Minibinder variants against a gammaproteobacterial response regulator

Target, a response regulator from Gammaproteobacteria (possibly a single domain of it): MSSQTVWLPTALYTALIRLQMDDFTAIGFVNAIFGDKAESQIRKRRYTFIYRHLIKLVNQGLLKRKNVDDGRRFSHFIRTPKFDEVHFKEEFIGPDALVTESGKERELETYESVLEGLSARAQHYRQALQECDSMLTEYQELRSDFSILDLAIERAINHTVAESRDLRGRLEAVERLLRGLMAFRSAS

Starting minibinder, 94 residues: MSKKEQLLEILYFFLKVTKGSSSGAELFRYIEKLDRGEMREITYAILYVLLNEIADDFEEEIRREKGLNREEFRKFRAEIIGEARRLMLEILDS

In silico complex, binder last:
Amino acid sequence: MSSQTVWLPTALYTALIRLQMDDFTAIGFVNAIFGDKAESQIRKRRYTFIYRHLIKLVNQGLLKRKNVDDGRRFSHFIRTPKFDEVHFKEEFIGPDALVTESGKERELETYESVLEGLSARAQHYRQALQECDSMLTEYQELRSDFSILDLAIERAINHTVAESRDLRGRLEAVERLLRGLMAFRSAS
Amino acid sequence: MSKKEQLLEILYFFLKVTKGSSSGAELFRYIEKLDRGEMREITYAILYVLLNEIADDFEEEIRREKGLNREEFRKFRAEIIGEARRLMLEILDS
């Protein structure tokens, strides 16, 4: 039984110990934990951090690299039997620890200000829907008053109905998010 | 076990059932923030929304992991999400 203690950054501890990932590429690891949607600089920093720590584990005999010929294929990292013989502890560090997120004014966004902004956005959509309803009412009156305009009014109605459908979808999206955020603080 | 550690256990369960998805990647970013003490009221509220979405989108994976039928899942969902919310509020108010 080994008495060795190995410290893992949060991302590695999560993937290797909690999720029990095995037989992966460094890119696959990064995508599984961090996703693939970040800016190029952030993705490169995350990859470099992860790759460096995976190599440290290889040097410690805890992982091995499974290579395919002398090609440019990505190596797979797989566990060795020694992996199961050491004690792992989590170290709360990562590739993003010292990076201030773009948009420093986002730290000023509070729970209340976000709810107020979403509420205002929902109210805007409700008002726009009411305007669509008024337009449809007017088109029906114009249709009654000016039969020669029937086809032009029909096209205008169809456009306004389509706009109304879009606004209803937008409103529903905002209201679902608003309800979910408000439920965090509301009594169940 | 601390409230933070209890919350993290719940979050790791959801991370397990969402491994490899965009939902899991987003959840991991909140786990990192929690570990670093960077969570605020708004980020907890967003995490709460995310957990509700995961519970809806990954019902089959959760049921498989816990061995639950649909009725048992509804009770489990309410309990685990409610516990996560309770822990978040306790951490905020401490």

In the starting model, binder helices 1 and 2 lay against a target patch that included Thr14, Arg18, Leu19, Ile33 and Phe34, with helix 2 also reaching Glu90 and Phe92. Binder helices 3 and 4 covered a second patch around target Tyr111, Leu181, Phe184 and Arg185. All structures, and all judgments of whether binding rose, fell or held, came from computation rather than experiment. Each mutant was made from, and compared with, the best design so far, called the incumbent.

The first mutant changed lysine 16 to methionine and glutamate 41 to methionine. Lys16 had rested on target Leu19, while Glu41 had touched target Tyr111 and formed a salt bridge with Arg185. Set against the incumbent, this was a far weaker predicted binder, with no reliable bound structure. Losing the charge pair was a plausible cause, though the two mutations were not separated.

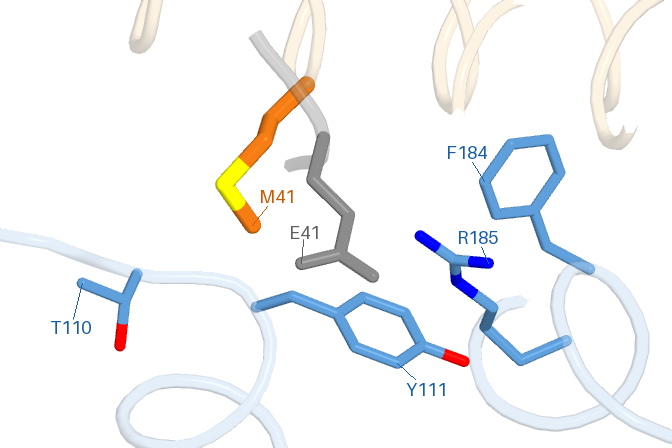
Glutamate 41 to methionine, overlaid on the earlier pose, with the old side chain gray, the new one orange and target Tyr111, Phe184 and Arg185 blue. Only one of the repeated predictions is pictured each time, with dashes for its possible hydrogen bonds; some don't hold up in repeat predictions, and the text doesn't count them.

Next came glutamate 38 to methionine, isoleucine 46 to tyrosine and arginine 85 to glutamate. Glu38 had lacked a steady partner, Ile46 had grazed target Leu181, and Arg85 had lain against target Phe184 and hydrogen-bonded to its backbone. The mutations were predicted to leave a much poorer binder. No dependable pose emerged. Glutamate cannot donate arginine's hydrogen bond, and tyrosine may have crowded position 46.

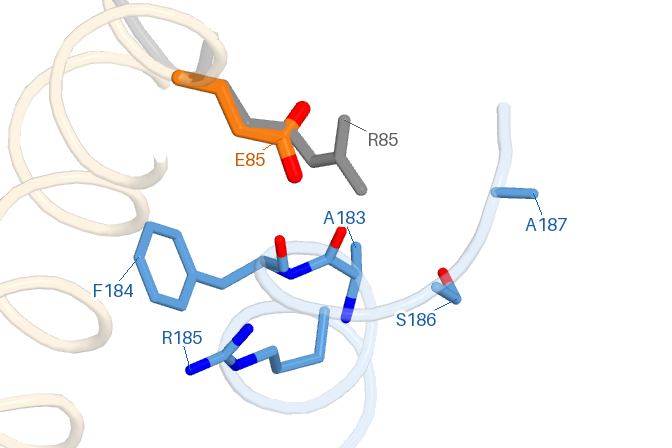
Arginine 85 to glutamate, overlaid on the earlier pose, beside target Ala183 through Ala187.

Arginine 85 to tyrosine, made alone, altered the same contact with target Phe184. Binding was judged likely to be poorer. Tyr85 packed against target Phe184 and Ala187 and hydrogen-bonded to both backbones, but binder Lys33 lost its salt bridge to target Glu101, and binder Leu89 left target Arg185. The rigid ring perhaps fitted the end of the target helix less well than flexible arginine.

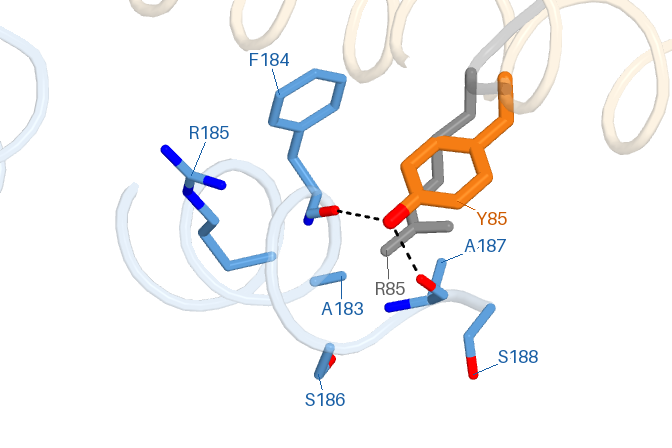
Arginine 85 to tyrosine, with target Phe184, Arg185 and Ala187.

Lysine 16 to tyrosine was paired with alanine 45 to isoleucine. Lys16 had touched target Leu19, and Ala45 had sat against target Tyr111 and Phe184. The computed consequence for complex formation was a large loss, and the binder could not be placed with confidence. A branched side chain may not have fitted where alanine's methyl group met two aromatic rings, although Tyr16 could have contributed.

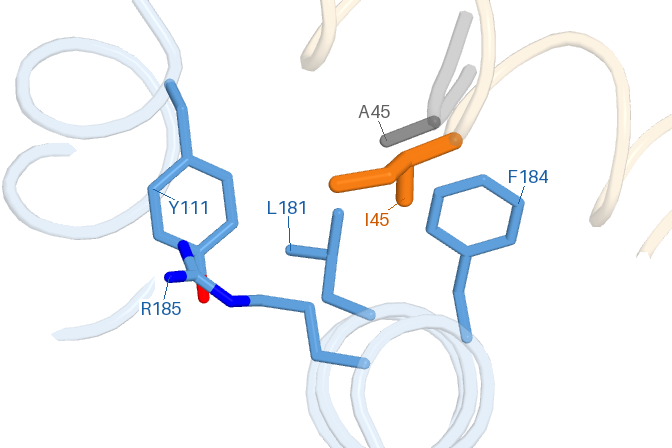
Alanine 45 to isoleucine among target Tyr111, Leu181 and Phe184.

Another mutant combined leucine 15 to alanine with arginine 36 to glutamate. Leu15 had contacted target Leu19, whereas Arg36 had made no lasting contact. Predicted binding was far weaker, and no trustworthy complex formed. Lost hydrophobic bulk in helix 1 or added negative charge near the binder's acidic Glu32 and Asp35 could have been responsible.

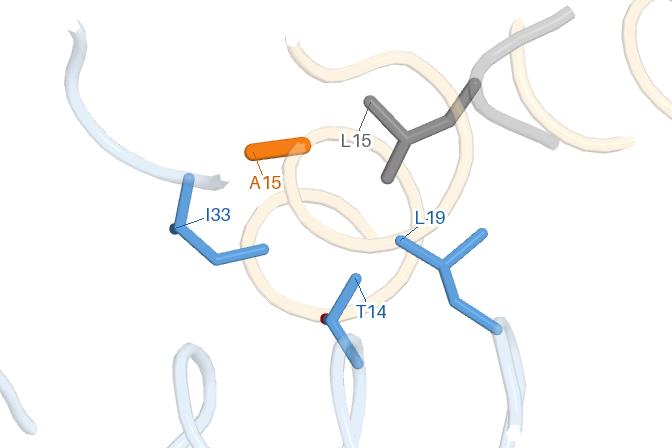
Leucine 15 to alanine, overlaid on the earlier pose, near target Thr14, Leu19 and Ile33.

Tyrosine 12 to leucine, alanine 25 to leucine and arginine 36 to glutamine followed. Tyr12 had lain on target Thr14 and Arg18, Ala25 had met target Phe34, and Arg36 had been unengaged. This mutant was modelled as roughly equivalent to the incumbent and was not kept. The binder shifted, none of the new residues held a contact, and its Leu15 and Phe28 lost packing. The contacts did not explain the tolerance.

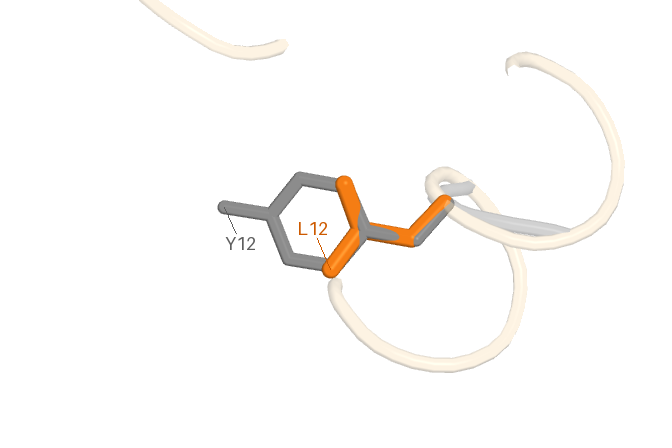
Tyrosine 12 to leucine, with the old binder overlaid on the new pose and no target residue near enough to draw.

Lysine 16 to phenylalanine, by itself, replaced a side chain resting on target Leu19. It was predicted to leave binding about unchanged, so the incumbent stayed. Phe16 only brushed that leucine, binder Lys19 gained a hydrogen bond to its backbone, and binder Lys33 lost its salt bridge. Lysine thus seemed dispensable here, which pointed to positions 41 and 45 in the earlier double mutants.

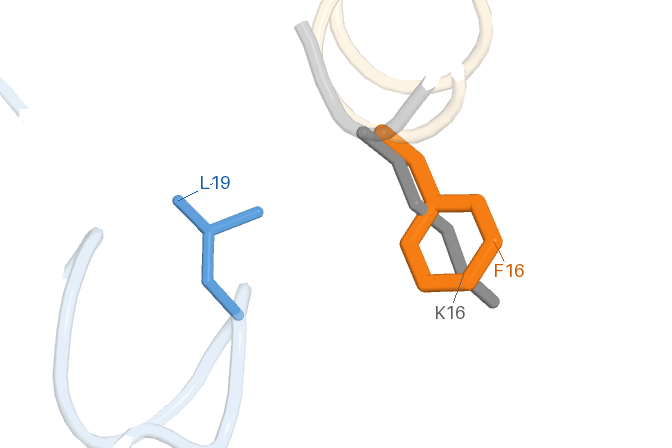
Lysine 16 to phenylalanine beside target Leu19.

Isoleucine 46 to leucine, valine 49 to phenylalanine and leucine 92 to valine were made together. Ile46 had skimmed target Leu181, Val49 had covered target Gly180 and Leu181, and Leu92 had met target Phe184. Binding was expected to be better, and this mutant became the incumbent. Leu46 now packed against target Leu181, Phe49 reached target Leu177 and Gly180, and Val92 just grazed target Arg185. The binder's Lys33 salt bridge disappeared. A closer hydrophobic fit along helix 3 was a possible reason, but no single mutation could be credited.

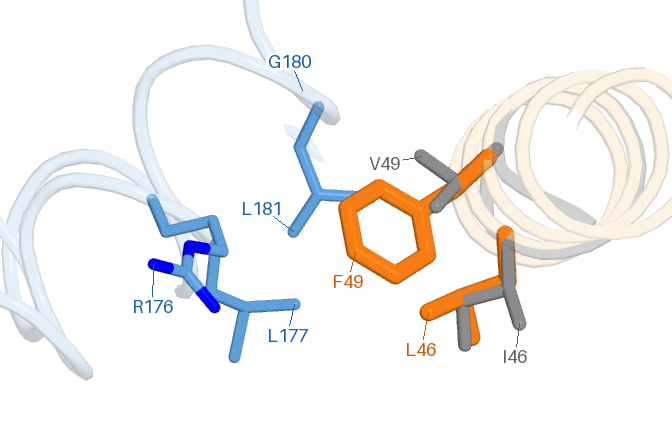
Valine 49 to phenylalanine and isoleucine 46 to leucine, with target Leu177, Gly180 and Leu181.

Tyrosine 12 to arginine replaced a residue that, in the new incumbent, both packed against and hydrogen-bonded to target Arg18. It made little difference to predicted complex formation and was not retained. Arg12 found no stable partner, perhaps because the two arginines repelled each other, and binder Glu9, Gly20 and Ala25 lost contacts. Position 12 appeared to contribute little.

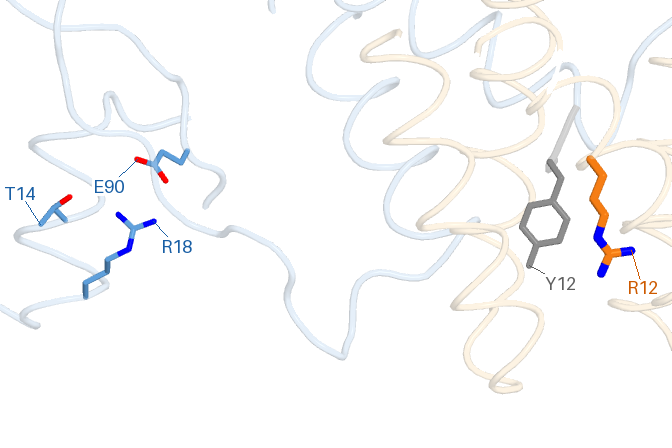
Tyrosine 12 to arginine near target Thr14, Arg18 and Glu90.

The next mutant changed arginine 36 to lysine, tyrosine 48 to arginine and phenylalanine 49 to methionine. Arg36 had brushed target Phe92, Tyr48 had lain on target Ala183 and Phe184, and Phe49 on target Leu177 and Gly180. Computed binding afterward was far weaker, with no credible pose. Placing a charge against nonpolar residues at position 48 seemed the likeliest cause, since the other two mutations were chemically milder.

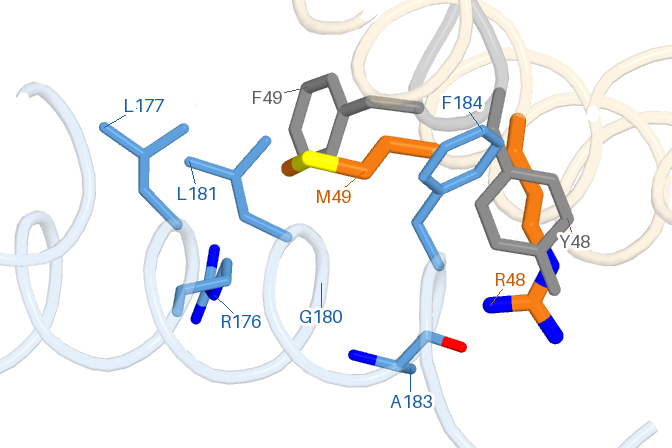
Phenylalanine 49 to methionine and tyrosine 48 to arginine, with target Leu177, Gly180, Ala183 and Phe184.

Lysine 19 to isoleucine came with phenylalanine 49 to valine. Lys19, in a binder loop, had leaned on target Leu19, and Phe49 on target Leu177 and Gly180. Set against the incumbent, this was a stronger modelled binder, and both mutations were carried forward. Ile19 settled against target Ala32 and Ile33, and Val49 again covered target Gly180 and Leu181, although binder Glu9 lost its salt bridge to target Arg18. Isoleucine plausibly suited its nonpolar neighbours, but its effect was not isolated. Phe49 was evidently not required.

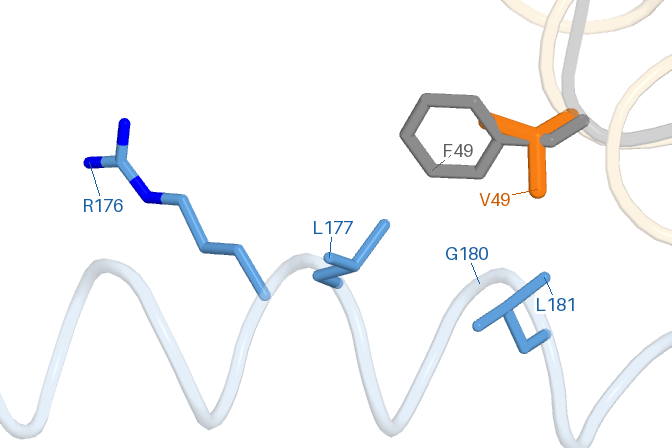
Phenylalanine 49 to valine beside target Leu177, Gly180 and Leu181.

Aspartate 35 to glutamine altered a helix 2 residue that had rested on target Phe92, close to the like charge of target Glu90. It was predicted to leave a better binder and joined the incumbent. Gln35 kept the Phe92 contact and hydrogen-bonded to Glu90, and the binder's Glu9 salt bridge returned. The gain probably came from trading repulsion between two carboxylates for a neutral hydrogen-bond donor.

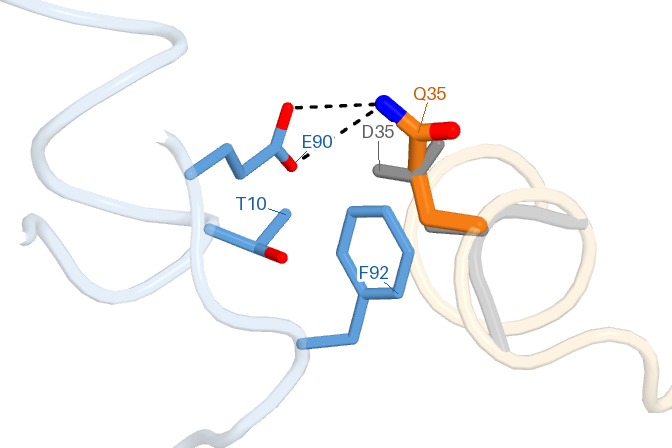
Aspartate 35 to glutamine, with target Thr10, Glu90 and Phe92.

Glutamine 35 to asparagine was combined with glutamate 41 to methionine. Gln35 had engaged target Glu90 and Phe92, and Glu41 target Tyr111 and Arg185. Binding was expected to be much poorer. The shorter Asn35 kept Phe92 but lost the hydrogen bond, while Met41 packed against target Tyr111, Phe184 and Arg185 without a salt bridge. Both Met41 mutants fared badly, suggesting that nonpolar contact could not replace the charge pair, though neither isolated it.

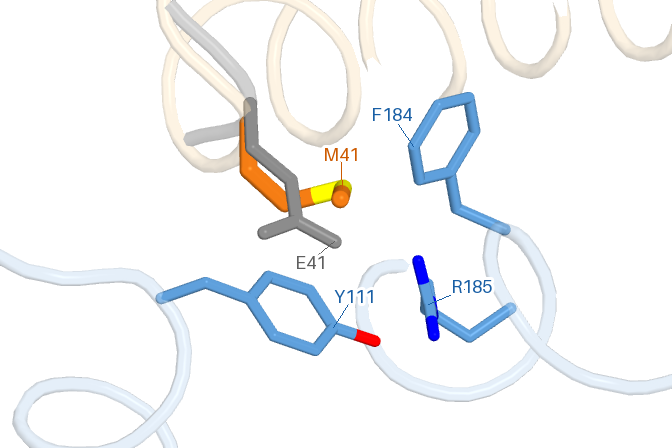
Glutamate 41 to methionine among target Tyr111, Phe184 and Arg185.

Isoleucine 19 to proline replaced the loop residue lying against target Ala32. The modelled consequence for complex formation was a loss. Pro19 held no contact, and binder Glu9, Tyr12 and Leu15 each lost one, although binder Gln35 gained a hydrogen bond to target Thr10. Proline's constrained backbone may have reshaped the loop and disturbed neighbouring helix 1.

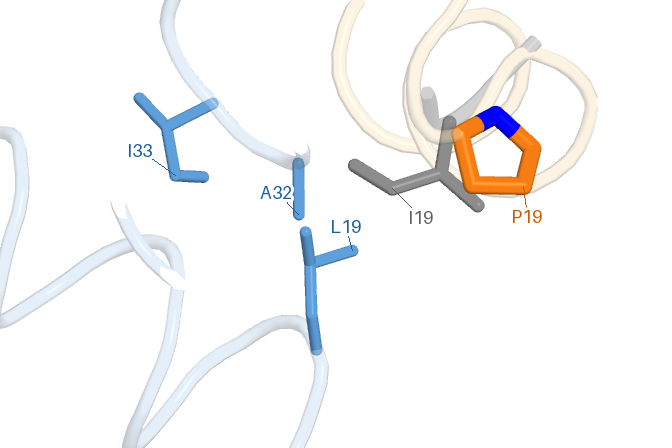
Isoleucine 19 to proline near target Leu19, Ala32 and Ile33.

Tyrosine 12 to isoleucine, glutamate 41 to asparagine and tyrosine 48 to arginine were made together. Tyr12 had touched target Thr14 and Arg18, Glu41 target Tyr111 and Arg185, and Tyr48 target Ala183 and Phe184. Predicted binding was far weaker, and the pose moved. Ile12 still met target Arg18, but Asn41 only skimmed target Glu116, Arg48 had no steady partner, and binder Ile42 left target Tyr111. Given the tolerance at position 12, the two helix 3 mutations were probably responsible.

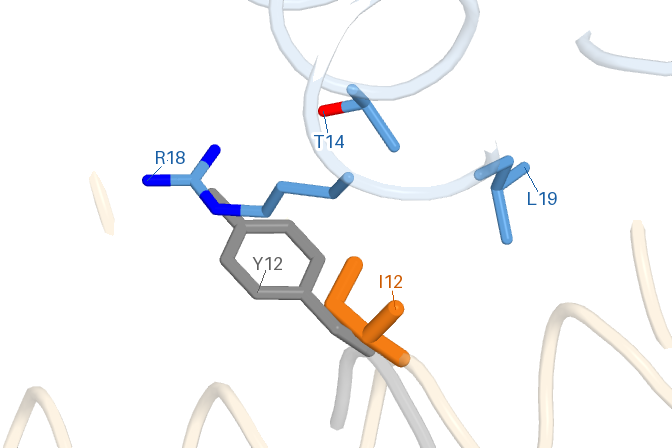
Tyrosine 12 to isoleucine, with target Thr14, Arg18 and Leu19.

Glutamine 35 to lysine was paired with alanine 45 to arginine. Gln35 had contacted target Glu90 and Phe92, and Ala45 target Tyr111 and Phe184. Against the incumbent, this was a weaker computed binder. Lys35 formed a salt bridge with target Glu90. Arg45 hydrogen-bonded to target Tyr111 and the Leu181 backbone but lay close to target Arg185, and binder Glu41 lost its packing against Tyr111. Crowding and charge repulsion at position 45 may have outweighed the added contacts.

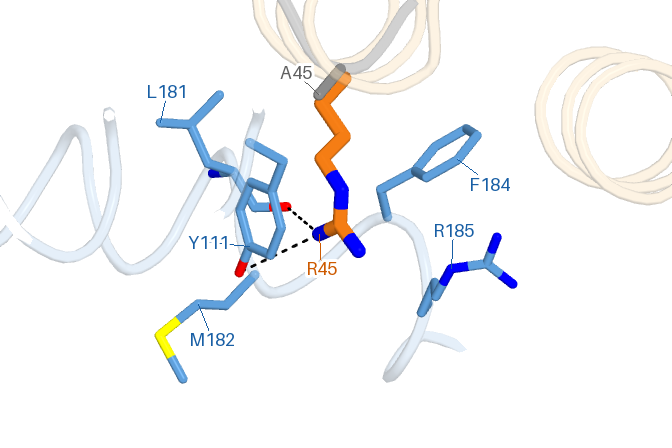
Alanine 45 to arginine among target Tyr111, Leu181, Phe184 and Arg185.

Isoleucine 19 to proline, arginine 36 to serine and valine 92 to leucine followed. Ile19 had met target Ala32, Arg36 had lightly touched the target loop containing Phe92, Asp96 and Leu98, and Val92 had grazed target Arg185. Together they were predicted to leave a much poorer binder. Leu92 regained target Phe184, but Pro19 and Ser36 were unengaged, and binder Gly20 lost its backbone hydrogen bond to target Ala32. The loss exceeded that with proline alone, so Ser36, Leu92 or both presumably added to it.

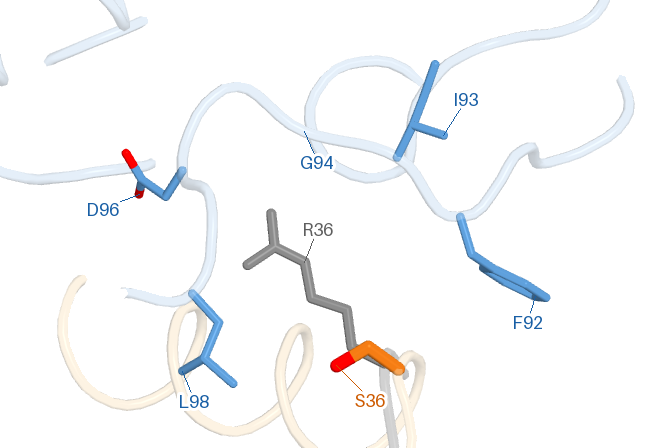
Arginine 36 to serine beside target Phe92, Ile93, Gly94, Asp96 and Leu98.

Asparagine 52 to glutamine changed a helix 3 residue with no lasting target contact. Binding was expected to be comparable, and the incumbent stayed. Gln52 was equally unengaged, as might be anticipated for a conservative change outside the interface.

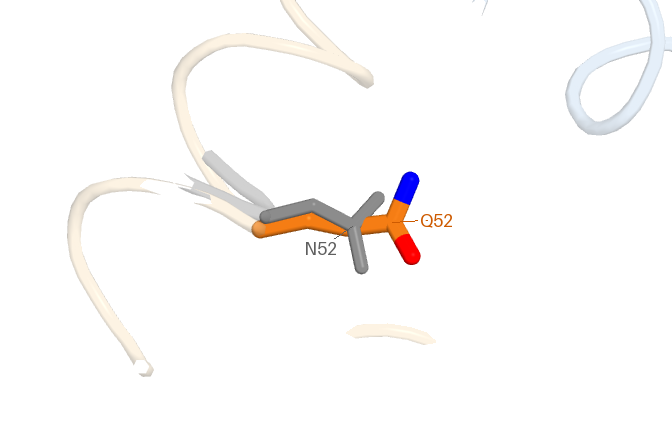
Asparagine 52 to glutamine, with no target residue near enough to draw.

The best design differed from the start by lysine 19 to isoleucine, aspartate 35 to glutamine, isoleucine 46 to leucine and leucine 92 to valine. It was predicted to bind far better than the start, through a confidently modelled interface.

Best design: MSKKEQLLEILYFFLKVTIGSSSGAELFRYIEKLQRGEMREITYALLYVLLNEIADDFEEEIRREKGLNREEFRKFRAEIIGEARRLMLEIVDS

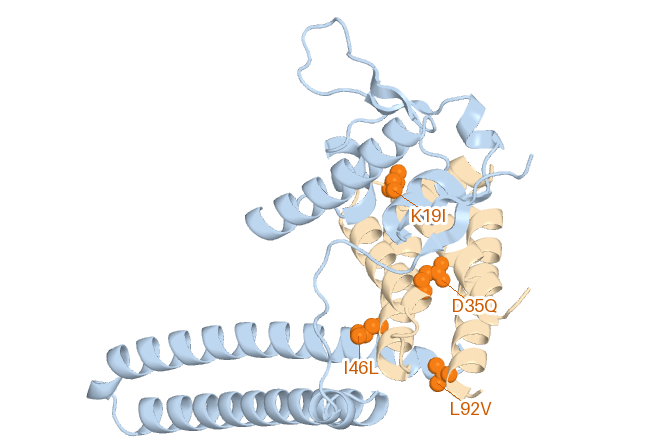
The whole final complex, with the target pale blue, the binder pale orange and the side chains that differ from the start as orange spheres.

Overall, the predictions favored a binder that surrounded target Phe184 with aromatic and aliphatic side chains, here Tyr44, Tyr48, Met88 and Leu89. Along helix 3 they favored glutamate at 41 to pair with target Arg185, a small alanine at 45, and nonpolar residues at 42, 46 and 49 against target Tyr111 and Leu181. Arginine at 85 supplied hydrogen bonds to the backbone at the end of the target helix. On the other patch, binder Leu15 and Phe28 provided hydrophobic packing, though Phe28 was never varied. The preferred designs had isoleucine at 19 beside target Ala32 and glutamine at 35, long enough to hydrogen-bond to target Glu90. Binder positions 12, 16 and 52 tolerated the single substitutions tried. The predictions disfavored proline at 19, aspartate at 35 and tyrosine at 85. On the weaker evidence of combined mutations, they also disfavored losing the charge at 41, adding bulk at 45, and placing arginine at 48 or glutamate at 85.